A nanobody against a VapC family ribonuclease

The target was a VapC toxin family PIN domain ribonuclease from the Telluria group.

Target sequence: MSAKCFLDTNTLVYILQGKEPLPGAKLSQAEAEANRKGEITLRLLQSSDIAIGVQVCNELCNIALRKGFNWLKTKEMLSALQLLSADILPLTLAVHKRGIFLHDKYRFHFYDALLLAAAIESGCAVFYSEDMQHGQIIENRLTIQNPFKV

Starting nanobody, numbered sequentially along the chain: QVQLQESGGGLVQAGGSLRLSCAASGRGVGDYDFGWFRKAPGKEREFVAAIKWSDGKTYYADSVKGRFAFSRDNAKNTVYLQMNSLKPEDTAVYYCVAGYILIVGSTVLSFLMYWGQGTQVTVSS

Backbone model:
Amino acid sequence: MSAKCFLDTNTLVYILQGKEPLPGAKLSQAEAEANRKGEITLRLLQSSDIAIGVQVCNELCNIALRKGFNWLKTKEMLSALQLLSADILPLTLAVHKRGIFLHDKYRFHFYDALLLAAAIESGCAVFYSEDMQHGQIIENRLTIQNPFKV
Amino acid sequence: QVQLQESGGGLVQAGGSLRLSCAASGRGVGDYDFGWFRKAPGKEREFVAAIKWSDGKTYYADSVKGRFAFSRDNAKNTVYLQMNSLKPEDTAVYYCVAGYILIVGSTVLSFLMYWGQGTQVTVSS
């Protein structure tokens, strides 16, 4: 049984961002790297015990609408996330208070602190993020990992 | 890079059958899921069928269930789509695809990295 994992919003965005190679066309290096990250993220969803929060769902909607990602694909991804996760953690007062504590102690940006708080409240052991310090241990119970690090 | 080459398309009368083939080659090709998507004029591409690399399980769009059968020959890195009881609404360009296909209940998420050039299937009434 794999450890319960929480995914950062930006990790999940790579699934929506993916660009198909076309016959006779070549992806830029940046596009190919984003596609590699999207594939890794989708494999994590299949192979891991996943938790997310309502904040993640809302952020995905906002990013997709702002960036013009395919809205039907976005809705299908949200539905899949709901089926894969036993709980979609609501943004409760307890999560909020823990978010303030984590911000104060570790100096995370507040919405990052709030996602980490949700991961702890969900009982996660791993928090997947590209943007945070790989290997950092939070409150002796949550390890931040970069899923794209070789 | 993975390369995909479809074959087996053509013209067939309604009620007839065709078998599509997709030969796959390239680095890492054995590690991907495979699928078929189709595009009819004036419509968006739609999912038809998928086969999971890990266990060989097959999945179908509701519009083709019971009529289409997807199979894989691992030794040849080739996948097949047997299409029976064809209807005029099955007329489309059929694309073989490779990538990762996550199926959750009735929801299909996919991250498709490689697409074939397509093969035309035309079903006359």

All structures and binding outcomes here were computed, and none was measured in an experiment.

The first step applied Y32W/S110P/F111Y to the binder. Y32 in CDR1 had no steady contact, while in CDR3, S110 grazed target L42 and K73, and F111 rested on G18, N35, G38 and E39. The predicted interaction was weakened. No reliable bound arrangement emerged, so no single substitution could be blamed.

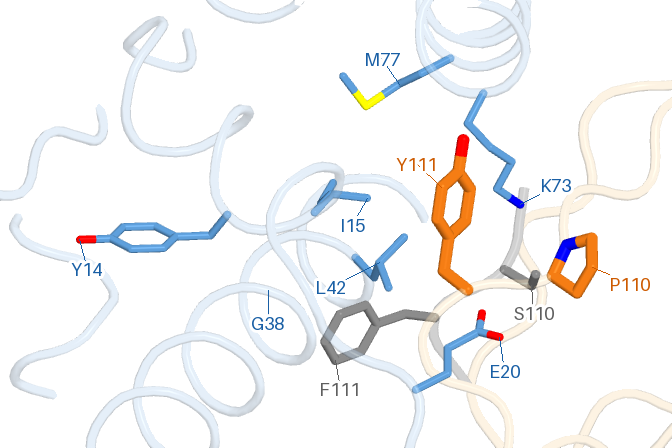
F111Y and S110P near target I15, E20, G38, L42 and K73, with old side chains gray, new ones orange and target residues blue. In every panel, a dashed line is a polar contact in that particular model; the text follows the consensus of the predictions, so the two can differ.

L112N changed a CDR3 leucine that only brushed target E20. The variant was expected to bind less readily. Its placement was uncertain, and so faint an original contact did not explain the loss.

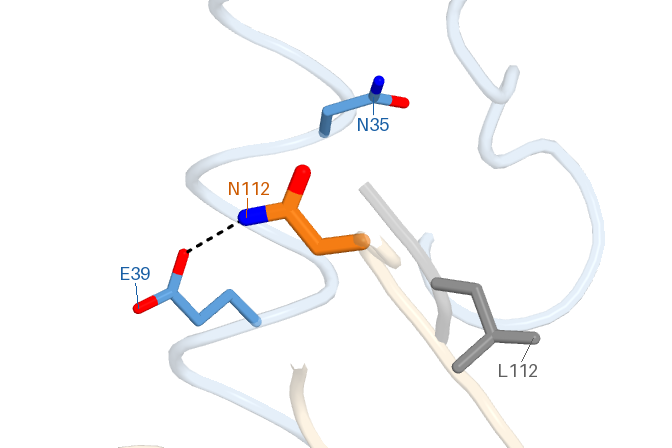
L112N near target N35 and E39.

F111L/L112M/Y114R altered the same two CDR3 positions, 111 and 112, along with a tyrosine lightly touching target P21. It made the modelled binder less sticky. No dependable complex was obtained, though a leucine may have covered the target's G18 and G38 patch less fully than the ring had.

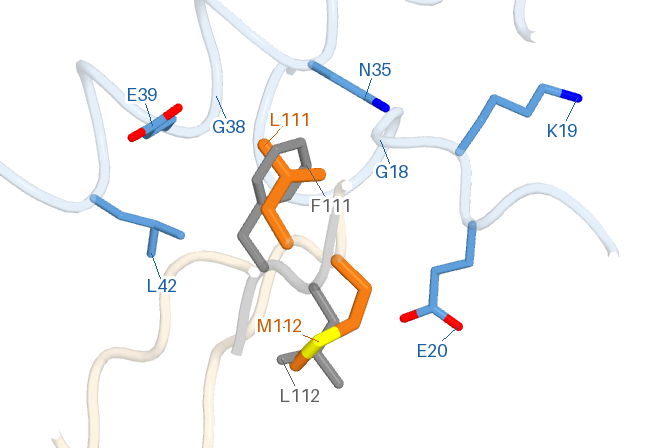
F111L and L112M near target G18, E20, N35, G38 and E39.

S110A removed the hydroxyl from the binder serine beside target L42 and K73. The prediction was that this likely diminished binding. The pose became uncertain; the hydroxyl may have helped shape the loop, but its marginal contacts offered no explanation.

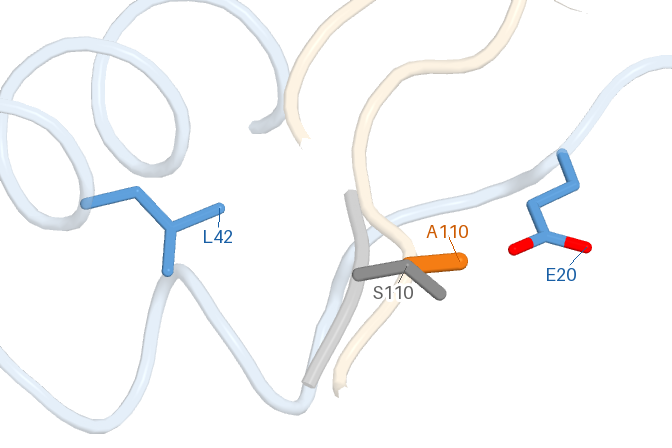
S110A near target E20 and L42.

In Y32L/V104I/G105P, only CDR3 residue V104 had a steady contact, with target L83 and L84. The computed interaction was greatly weakened. The variant had no credible pose, and proline in place of a flexible glycine may have distorted the loop.

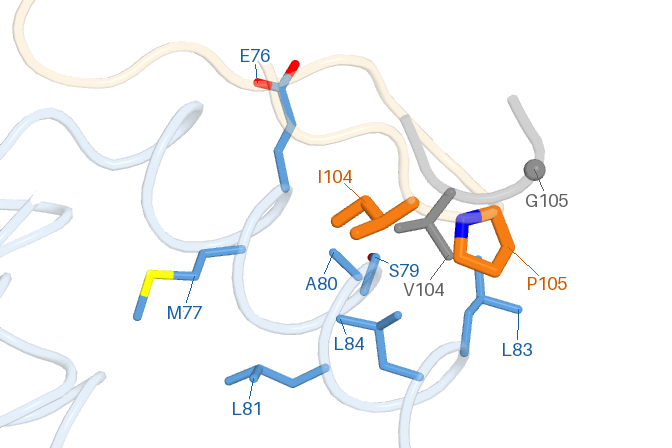
V104I and G105P, overlaid on the earlier pose, near target A80, L83 and L84.

L102H/S110F/F111S changed the CDR3 leucine lying against target L42, L45 and Q46, together with the lightly engaged S110 and the ring of F111. The binder was predicted to bind far less readily. It could not be placed with confidence, plausibly because two hydrophobic contact residues had become polar.

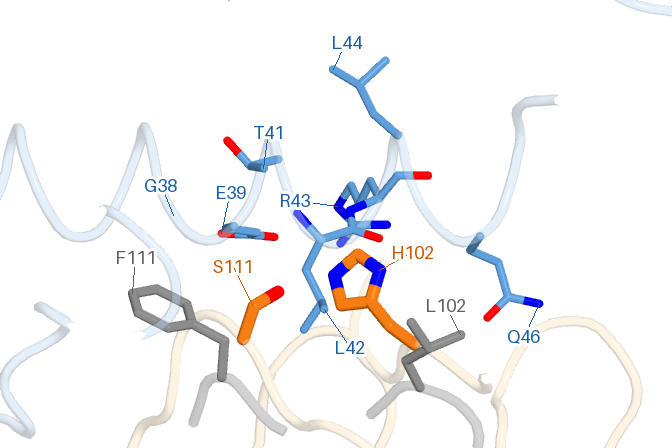
F111S and L102H, overlaid on the earlier pose, near target G38, E39, L42 and Q46.

T107H replaced a CDR3 threonine resting on target E76 and A80. The modelled binder was about as sticky as before. Histidine kept both contacts and reached S79, and the backbone of binder V108 gained a hydrogen bond to target E76. The site apparently had room for a larger residue without rewarding it, and the substitution was not retained.

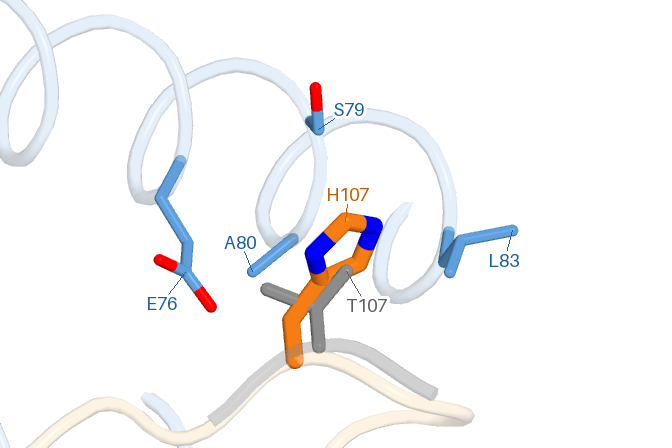
T107H near target E76, S79, A80 and L83.

Y32H/Y100F/L112P involved the unengaged Y32, the CDR3 tyrosine lying on target L42, and the leucine near target E20. By prediction, it likely reduced binding. No reliable pose separated the effects, although proline removes a backbone hydrogen bond donor and could have bent the loop.

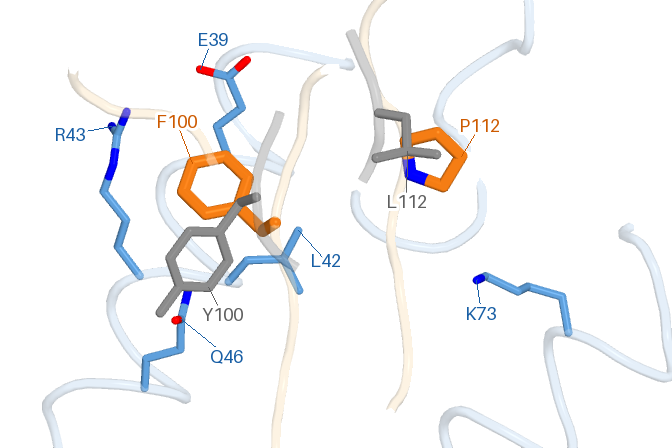
Y100F and L112P near target E39, L42, R43, Q46 and K73.

T107I/L109A/F111M changed three CDR3 contact residues, including L109, which nestled against target L42, M77 and A80. The computed interaction was weakened. The complex was poorly defined, perhaps because hydrophobic bulk had been lost at 109 and a ring at 111.

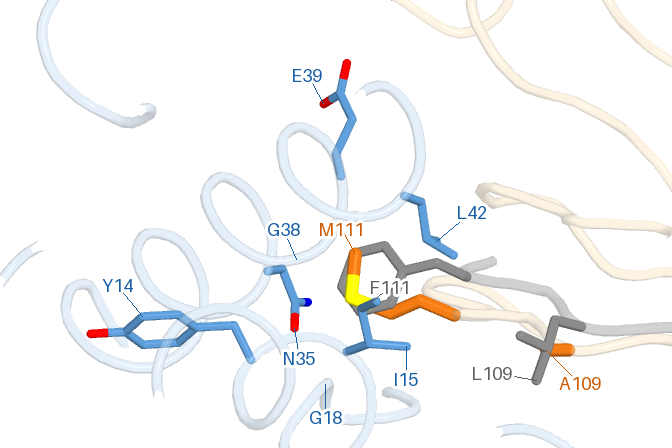
F111M and L109A near target I15, G18, G38, E39 and L42.

L102A/L112R/Y114R shortened the binder leucine on target L42, L45 and Q46, and put arginines at the light contacts with E20 and P21. The variant was expected to bind much less readily, and no trustworthy pose was found. Positive charge near an acidic residue evidently did not rescue this combination, and the starting nanobody remained the current lead.

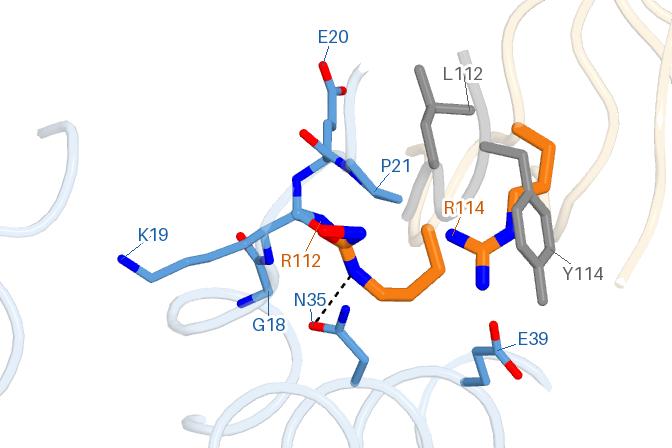
L112R and Y114R near target K19, E20, P21 and E39.

Y100F/G105R/L109F altered the CDR3 tyrosine on target L42, a glycine with no steady contact, and the leucine on L42, M77 and A80. It made the modelled binder far stickier and became the current lead. The pose shifted: F100 lay across target E39, L42 and R43, R105 reached L83, and F109 covered E76, S79, A80 and L83.

Elsewhere, binder Y32 gained a hydrogen bond to target E39, and the S110 backbone gained one to K73. Binder L102, T107 and F111 left target L42, E76 and G18, respectively. Two rings lying against helical surfaces probably suited the new arrangement, but the gain belonged to the three substitutions together.

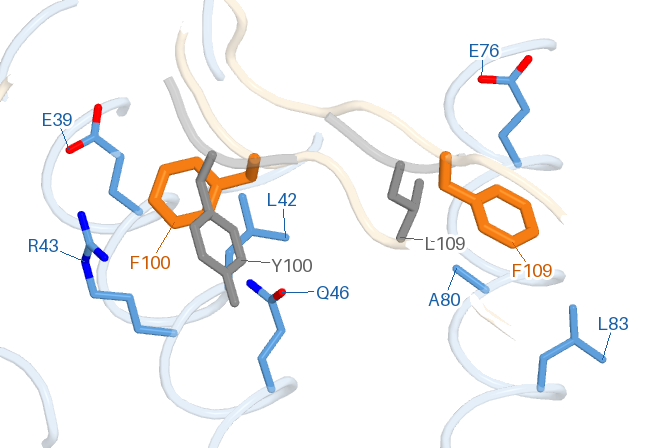
L109F and Y100F near target E39, L42, R43, E76, A80 and L83.

D31L/Y32L/R105L placed leucines at three binder positions. In CDR1, the D31 backbone had bonded to target R43 and Y32 to E39, while R105 lay on L83. Predicted binding was sharply diminished. No dependable pose remained; losing the tyrosine's hydrogen bond and the negative charge near R43 may have contributed.

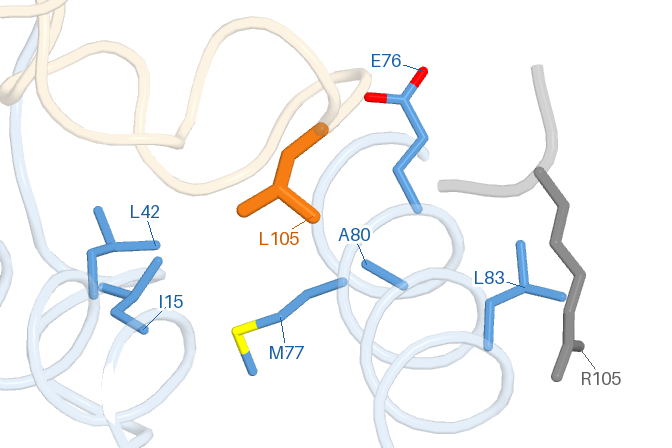
R105L, overlaid on the earlier pose, near target M77, A80 and L83.

D31E/L102I/T107R changed the binder aspartate bonded to target R43, the leucine now resting on Q46, and the threonine now just grazing L83. The computed interaction was strengthened, and this variant became the current lead. E31 kept the backbone bond, I102 added target L84 to its Q46 contact, and R107 settled against L83. Better coverage of the two target leucines was a plausible cause, since arginine's long stem can make nonpolar contacts, but no substitution was tested alone.

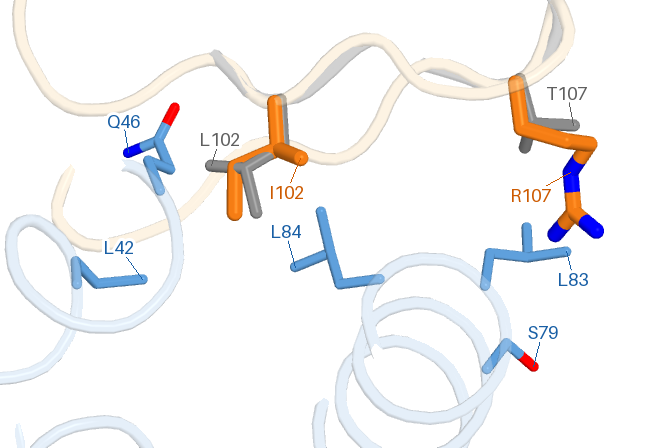
L102I and T107R near target Q46, L83 and L84.

M113L replaced a CDR3 methionine whose backbone was hydrogen-bonded to target E20. The binder was predicted to bind more readily, and the substitution joined the current lead. The backbone bond persisted, and framework residue W115 gained its own hydrogen bond to E20. The shorter, less flexible leucine may have helped seat this stretch against the target loop.

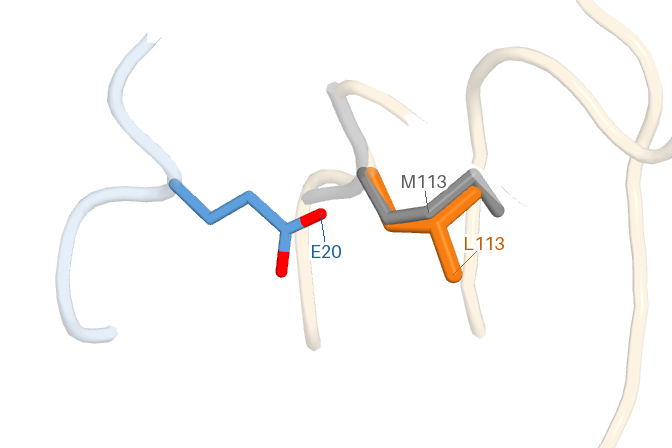
M113L beside target E20.

F109V exchanged the binder ring spanning target E76, S79, A80 and L83 for a small branched side chain. This left the modelled binder less sticky. Valine reached only E76, and binder F111 also lost touch with target A80. The ring therefore seemed both to cover the helix and to support its neighbour.

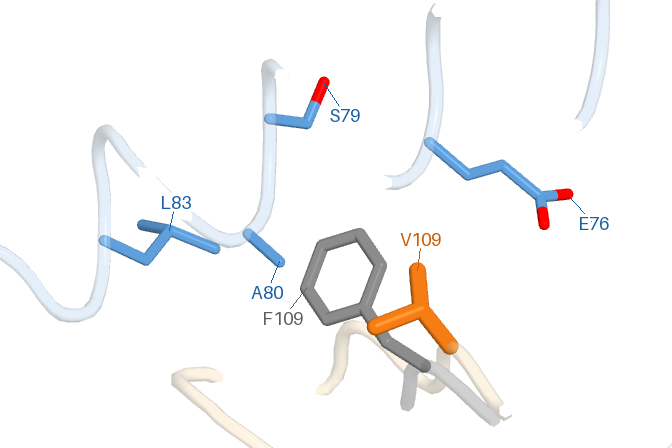
F109V near target E76, S79, A80 and L83.

I101L/I102N/V104I changed three CDR3 residues: I101 skimmed target Q46, I102 lay on Q46 and L84, and V104 on L83 and L84. The prediction pointed to a large loss of binding. L101 had no steady contact, N102 scarcely reached L84, and I104 kept only L83. Binder R107 also left target L83, and F100 traded E39 for Q46. A new salt bridge from binder E31 to target R43 apparently could not offset the poorer hydrophobic fit.

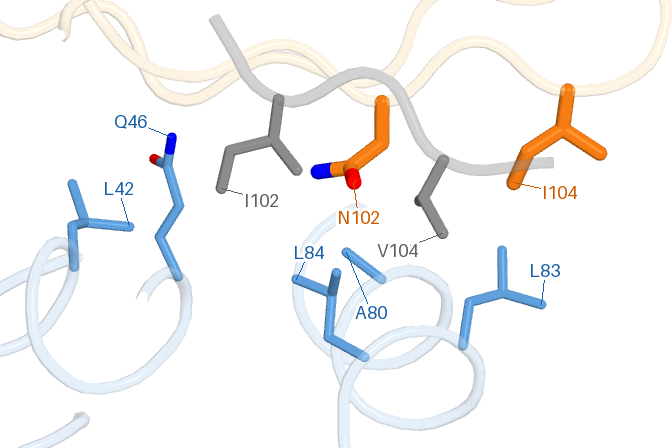
I102N and V104I near target Q46, L83 and L84.

F100Y restored the hydroxyl to the binder ring lying on target E39, L42 and R43. The predicted interaction was weakened. Tyrosine formed hydrogen bonds to E39 and R43, but binder E31 lost its backbone bond to R43 and F111 lost its contact with A80. The added bonds probably came at the cost of the surrounding fit.

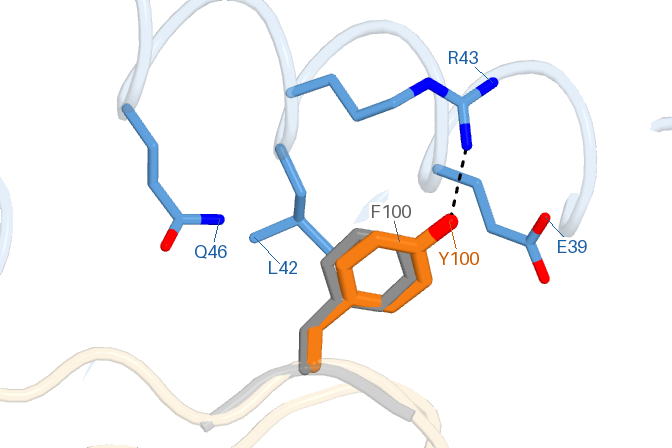
F100Y near target E39, L42, R43 and Q46.

I102L/R105Y/L113F altered the binder isoleucine on target Q46 and L84, the arginine by then only brushing L83, and the leucine whose backbone bonded to E20. The variant was expected to bind far less readily. L102 kept only L84, Y105 lay on L83, and F113 met N35, E39 and L42 without the bond to E20. Binder W115 leaned on E20, but R107, F111 and L112 lost target L83, A80 and G18, respectively. The added rings may have displaced a loop that already fitted well.

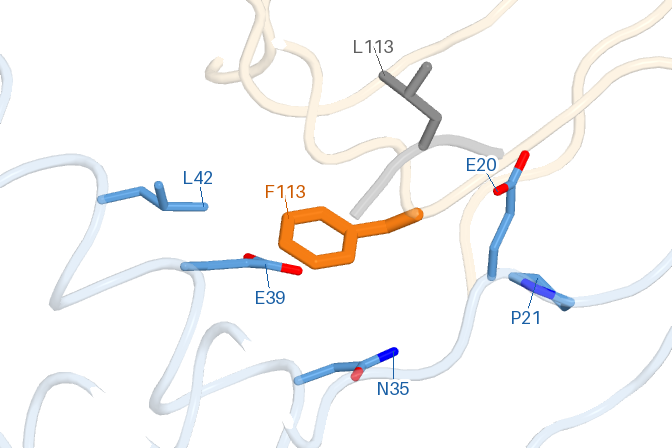
L113F near target E20, N35, E39 and L42.

The best design overall carried D31E/Y100F/L102I/G105R/T107R/L109F/M113L. It had a confidently modelled interface and was predicted to bind far better than the starting nanobody.

Final sequence: QVQLQESGGGLVQAGGSLRLSCAASGRGVGEYDFGWFRKAPGKEREFVAAIKWSDGKTYYADSVKGRFAFSRDNAKNTVYLQMNSLKPEDTAVYYCVAGFIIIVRSRVFSFLLYWGQGTQVTVSS

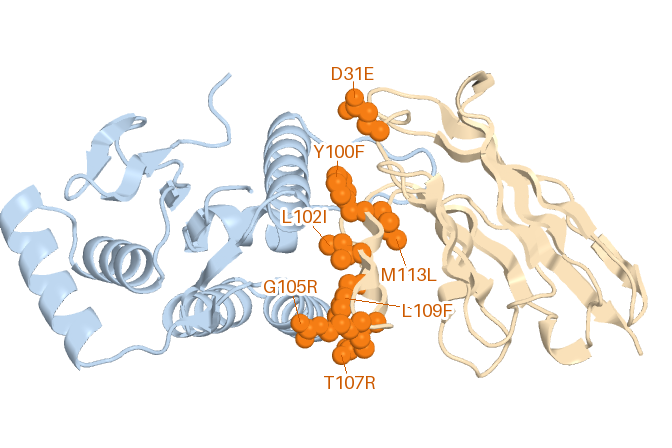
The whole final complex, with the target pale blue, the binder pale orange and side chains that differ from the start as orange spheres.

The predictions favored a binder that laid hydrophobic CDR3 side chains across the target's helices. Phenylalanine was preferred to tyrosine at 100, over target E39, L42 and R43, and to valine at 109, over E76, S79, A80 and L83. Binder F111 lay against target I15, L42, K73, M77 and A80, with L112 beside it on G18, G38, E39 and L42. Binder I102, V104 and the long side chain of R107 covered target L83 and L84, although their individual shares were not separated.

Hydrogen bonds secured this modelled core. Binder Y32 bonded to target E39, K52 to Q46, and the backbones of E31 and S110 to R43 and K73. Target E20 was held by W115 and the backbones of 112 and 113, with leucine favored over methionine at 113.

The predictions argued against shrinking 109, adding a hydroxyl at 100 and, in the starting pose, placing alanine at 110 or asparagine at 112. Less certainly, because they appeared only in combinations, they disfavored small or polar residues at 102, replacements for Y32 or F111, a ring at 113 and prolines in CDR3. An extra hydrogen bond or salt bridge did not improve predicted binding where neighbouring contacts were lost with it.